A valine on one strand of our target, the UPF0301 protein REIFOR_01066 from Saccharospirillaceae, offers a small hydrophobic foothold, and our starting minibinder gathers around it. All the structures and outcomes here are computational predictions, likely but not verified by experiment.

Here is the target: MNLSHHFLIAMPSMADPEFAGTVSYILQHDAQGAMGVIINRPSSYRLAEICESASISPVDALTGEHGVHLGGPVSSEQGFVLHRLSERVWQGSVDNGNLGLTTSTDILQALAQGEGPSDYIFCLGYSGWSEGQLEEELKQNAWLTVAADNDIIFAAEDASKYQRALTLLGIDIAALSGHGGQA

And here is the starting binder, our first parent sequence: MLSKEEKKKLAEKAIKSYAYLKILMMFAMPDYKDEKSKAYKNFEELFKELKELLKENGLSFDEGMKNVFKDYSFSKDQLSFLKKIYEKVKQ

That valine is V94. We compare each candidate with the parent sequence, the best design so far.

## Candidate 1

Per the model, Y to H at position 72 probably lowers affinity. The tyrosine lies against target G92, S93 and V94, hydrogen bonding to the S93 backbone. With histidine we get no reliable pose; perhaps this smaller, more polar ring covers the strand poorly.

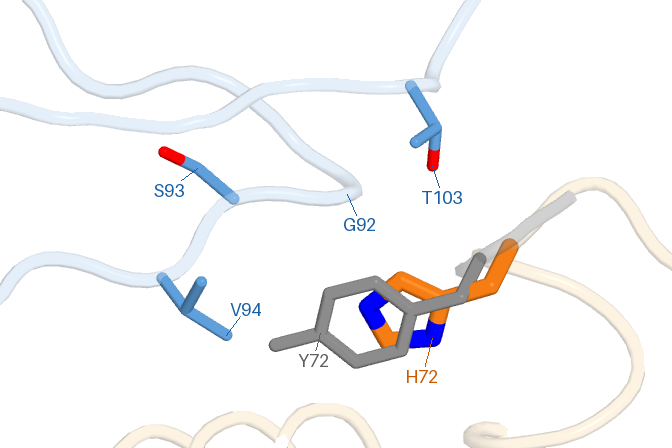
Y to H at position 72 beside target G92, S93, V94 and T103, with the old side chain gray, the new orange and the target blue. Each close-up shows one of several predicted models, with close polar atoms joined by dashes; some don't hold up in repeat predictions, and the text doesn't count them.

## Candidate 2

K to V at position 16 with K to F at position 22 likely makes a far poorer binder. Binder K16 has no steady contact, but K22 forms a salt bridge with target D30 and a hydrogen bond to Q32. Phenylalanine can make neither, which may explain why the pose becomes uncertain.

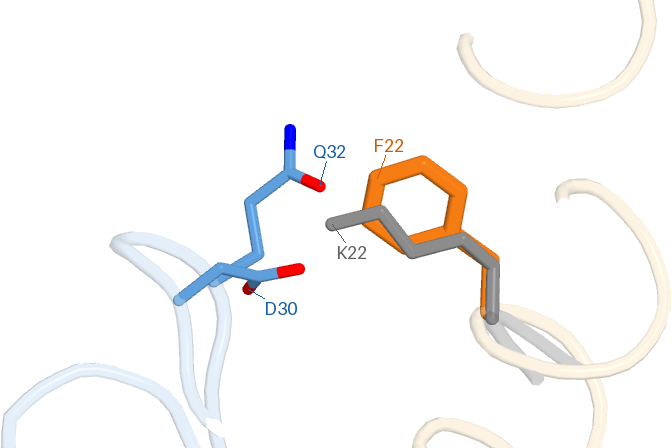
K to F at position 22, overlaid on the parent pose, near target D30 and Q32.

## Candidate 3

A to W at position 28 is predicted to be strongly unfavorable for binding. The alanine sits against target G128, and the variant finds no convincing placement. Presumably the helix passes too close for tryptophan to fit.

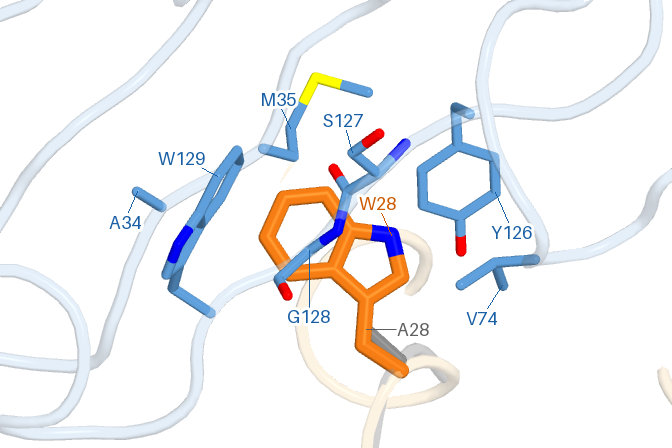
A to W at position 28, overlaid on the parent pose, near target V74, Y126 and G128.

## Candidate 4

Judged against the parent sequence, Y to L at position 20 with S to E at position 73 confers diminished predicted binding. The tyrosine touches target V94 and T103, and the serine hydrogen bonds to T103. Without a dependable new pose, we cannot separate the two changes.

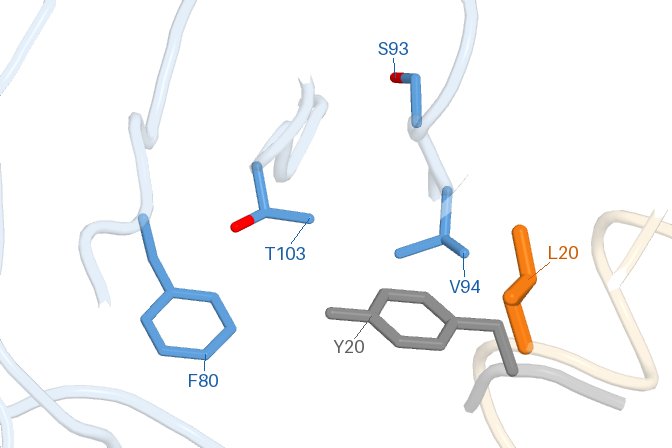
Y to L at position 20 near target F80, V94 and T103.

## Candidate 5

K to H at position 22, S to V at position 75 and Q to L at position 78 are a large predicted loss for binding. In the parent sequence, binder S75 grazes target Q78, while binder Q78 hydrogen bonds to target S75. Leucine cannot make that bond, and histidine, short and mostly neutral, is a doubtful partner for target D30. No clear pose emerges.

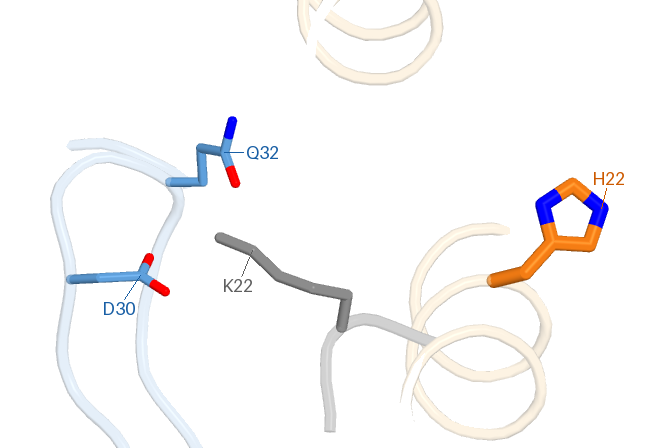
K to H at position 22, overlaid on the parent pose, near target D30 and Q32.

## Candidate 6

Per the model, M to H at position 25 probably lowers affinity sharply. The methionine stretches across target Q32, G33, A34 and M35, and histidine leaves the docking unresolved. This surface seems to prefer a flexible, nonpolar chain to a rigid, polar ring.

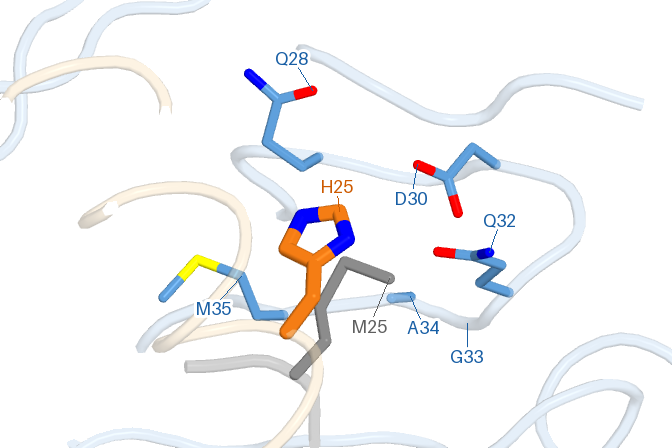
M to H at position 25 beside target Q32, G33, A34 and M35.

## Candidate 7

S to V at position 17, F to T at position 27 and D to N at position 71 likely give a much poorer binder. The original residues respectively touch target V94, brush V74 and Y126, and hydrogen bond to Q91. We have no trustworthy new pose and no single culprit.

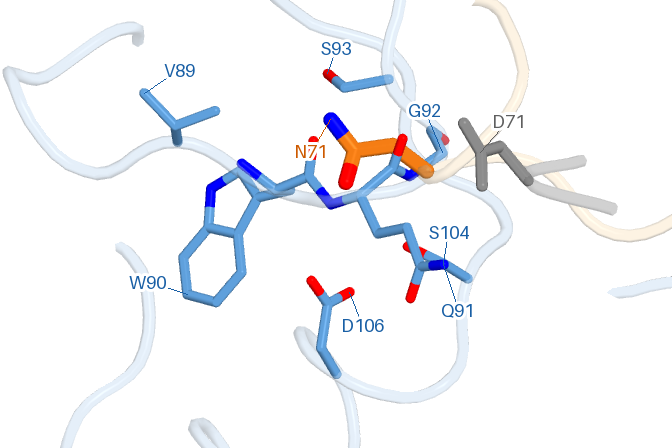
D to N at position 71, overlaid on the parent pose, near target Q91 and G92.

## Candidate 8

M to Q at position 29 with Y to F at position 72 is predicted to favor binding. Glutamine keeps methionine's contact with target S130. Phenylalanine still covers G92, S93 and V94 without the hydrogen bond, suggesting that the ring matters more than the hydroxyl. We carry both changes forward.

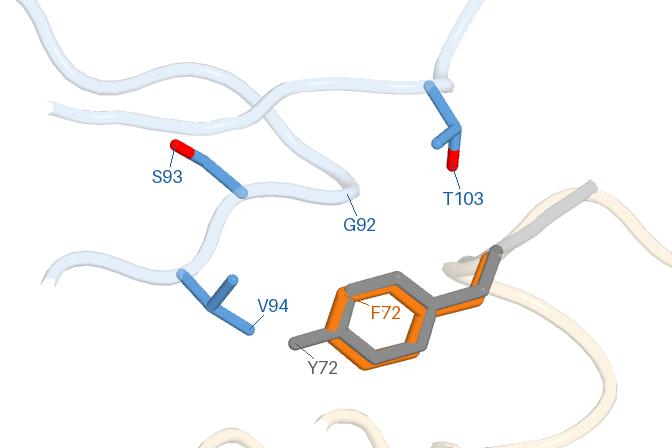
Y to F at position 72 beside target G92, S93, V94 and T103.

## Candidate 9

Against this new parent sequence, K to N at position 13, K to M at position 22 and Q to H at position 29 greatly diminish predicted binding. Binder K13 only skims target V89, and Q29 touches S130. The pose is uncertain, and losing the salt bridge to target D30 is again a suspect.

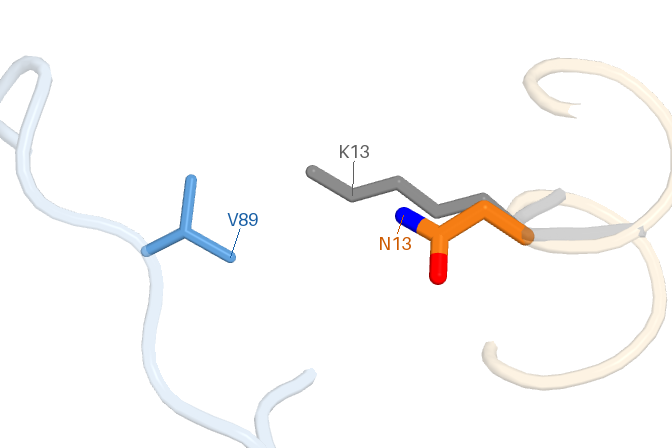
K to N at position 13, overlaid on the parent pose, near target V89.

## Candidate 10

L to I at position 21 is a predicted gain for binding. Leucine contacts target Q28 and V94; isoleucine keeps both and reaches M35. Branching closer to the backbone apparently fits this surface better, and the change joins the parent sequence.

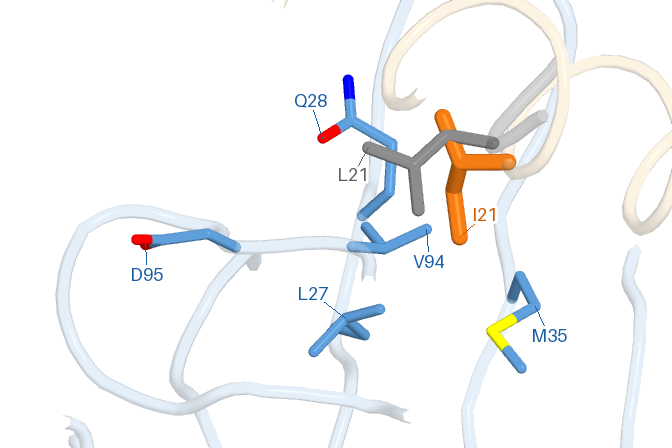
L to I at position 21 among target Q28, M35 and V94.

## Candidate 11

Per the model, K to P at position 13, Y to F at position 20 and L to Y at position 24 probably cut affinity severely. Binder K13 has no steady partner, Y20 meets target V94 and T103, and L24 nestles among M35, F80 and Y126. Tyrosine could crowd that pocket, or proline could disrupt the helix; no credible pose remains to tell us.

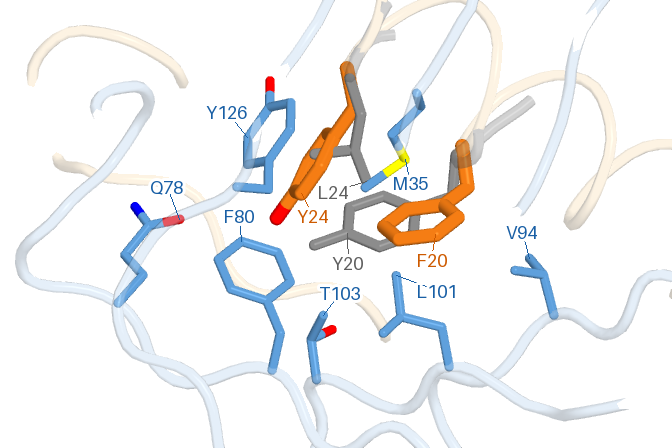
L to Y at position 24 and Y to F at position 20, near target M35, F80, V94 and Y126.

## Candidate 12

S to Q at position 17, E to D at position 45 and S to N at position 73 likely make a better binder. Where serine only grazes the strand, the longer glutamine hydrogen bonds to the target S93 backbone and leans on V94. That may outweigh the bond to T103 lost at position 73. Position 45 has no steady contact either way. We keep all three.

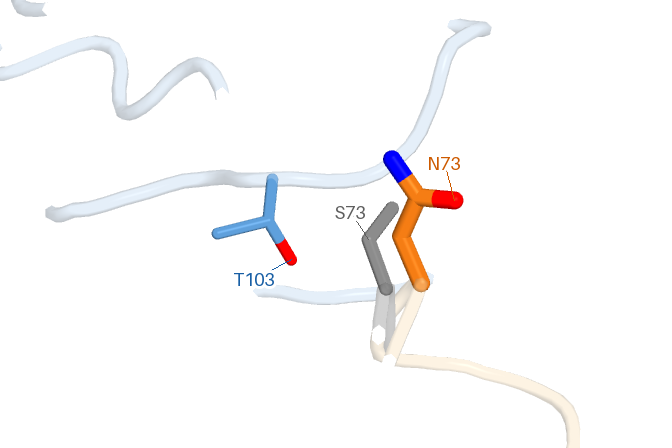
S to N at position 73 beside target T103.

## Candidate 13

Y to R at position 20 with M to S at position 25 is expected to be highly unfavorable for binding. Arginine would bring charge toward target V94, and serine is probably too short to replace methionine across G33, A34 and M35. The model cannot settle on a pose.

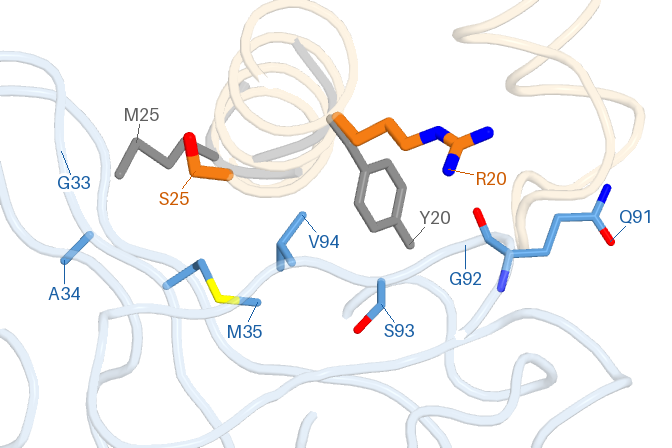
M to S at position 25 and Y to R at position 20, overlaid on the parent pose, near target G33, A34, M35 and V94.

## Candidate 14

Judged against the parent sequence, M to H at position 25, K to N at position 70 and F to T at position 72 confer far weaker predicted binding. Binder K70 just brushes target Q91, but the ring over G92 and S93 goes too, and docking becomes unreliable. This histidine has already fared badly alone, so it may suffice.

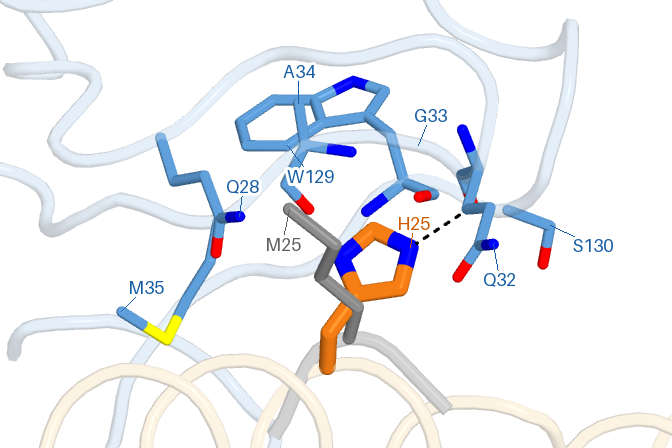
M to H at position 25 near target G33, A34 and M35.

## Candidate 15

A to E at position 14, Y to G at position 20 and F to L at position 27 are a modelled gain for binding. Position 14 still lacks steady contacts, and position 27 still skims target V74 and Y126. Glycine gives up tyrosine's packing on V94 and T103.

Elsewhere, binder Q17 gains a hydrogen bond to the target D95 backbone, and I21 trades target M35 for L27, while binder D71 and Q78 lose hydrogen bonds to target Q91 and Q78, respectively. Removing the ring may let the helix resettle, though the contacts do not clearly explain the gain. All three changes stay.

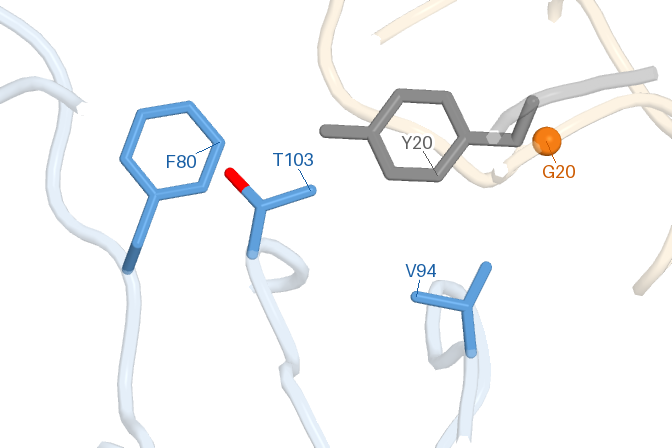
Y to G at position 20 near target F80, V94 and T103.

## Candidate 16

Per the model, F to Q at position 72 probably lowers affinity. Phenylalanine spans target G92, S93, V94 and T103; glutamine retains only G92. A new contact between binder A28 and target Y126 apparently cannot replace that broad, nonpolar face.

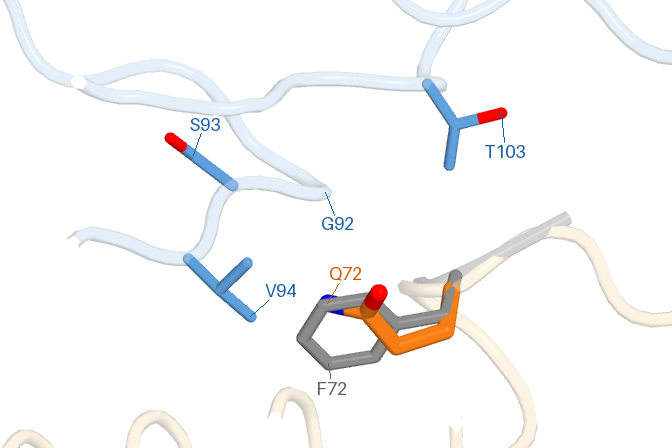
F to Q at position 72 beside target G92, S93, V94 and T103.

## Candidate 17

K to F at position 70, F to W at position 72 and Q to E at position 78 likely yield a poorer binder. Position 70 has no steady contact, and glutamate preserves the hydrogen bond to target S75. Tryptophan loses target T103, and binder Q17 loses its bond to the D95 backbone. The larger ring may be nudging the binder aside.

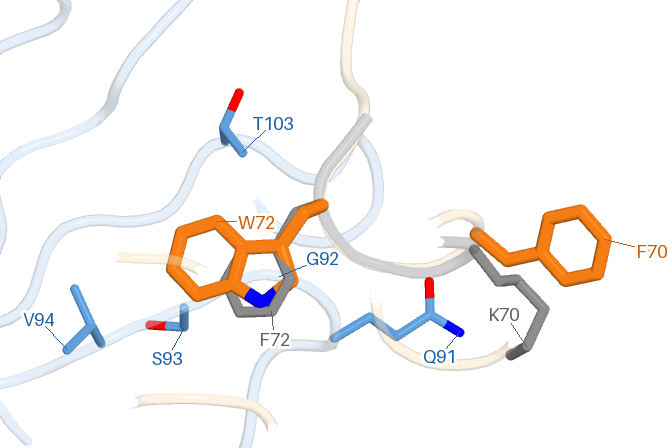
F to W at position 72 and K to F at position 70, near target Q91, G92, V94 and T103.

## Candidate 18

L to M at position 27 with D to S at position 71 is predicted to be roughly neutral for binding. Methionine, like leucine, hardly reaches target V74 and Y126. Serine keeps the Q91 contact and adds a backbone hydrogen bond with G92, but binder F72 and N73 stop packing against target T103. These shifts may cancel, and the parent sequence stands.

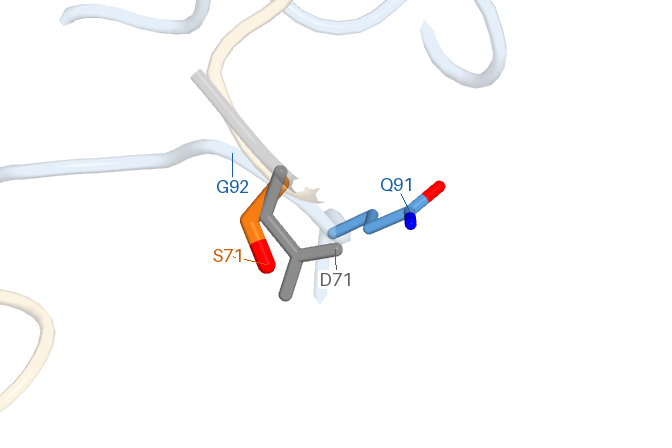
D to S at position 71 beside target Q91 and G92.

## What the target wants

Our best design is candidate 15, with a confidently modelled interface and far better predicted binding than the start: MLSKEEKKKLAEKEIKQYAGIKILMMLAQPDYKDEKSKAYKNFEDLFKELKELLKENGLSFDEGMKNVFKDFNFSKDQLSFLKKIYEKVKQ

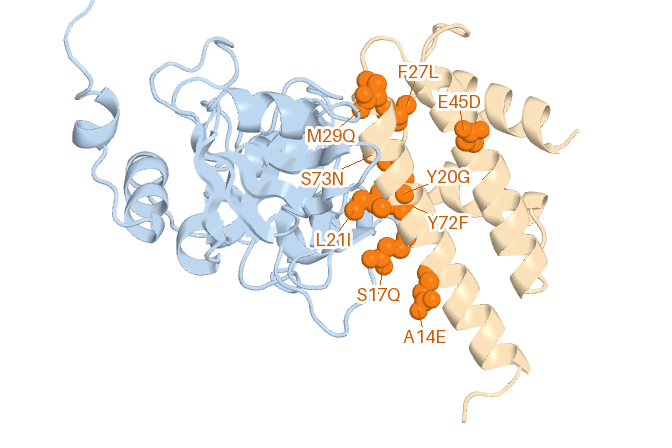
The final complex, with the target pale blue, the binder pale orange and side chains that differ from the start as orange spheres.

The predictions favor a first helix that lays nonpolar side chains along the target's strands: isoleucine at position 21 against V94, leucine at 24 against M35 and Y126, methionine at 25 across G33 to M35, and a small alanine at 28 against G128. From the loop, they favor phenylalanine at 72 over target G92 to V94.

Around that core, the favored design places binder Q17 by target D95, K22 by D30 and K38 by E131, though K38 is never varied and the others change only in combinations. A ring at position 20 appears dispensable.

The clearest predicted things to avoid are tryptophan at 28, histidine at 25, and histidine or glutamine at 72. Removing the positive charge at 22 also looks risky, since every candidate that does so fares far worse in the model.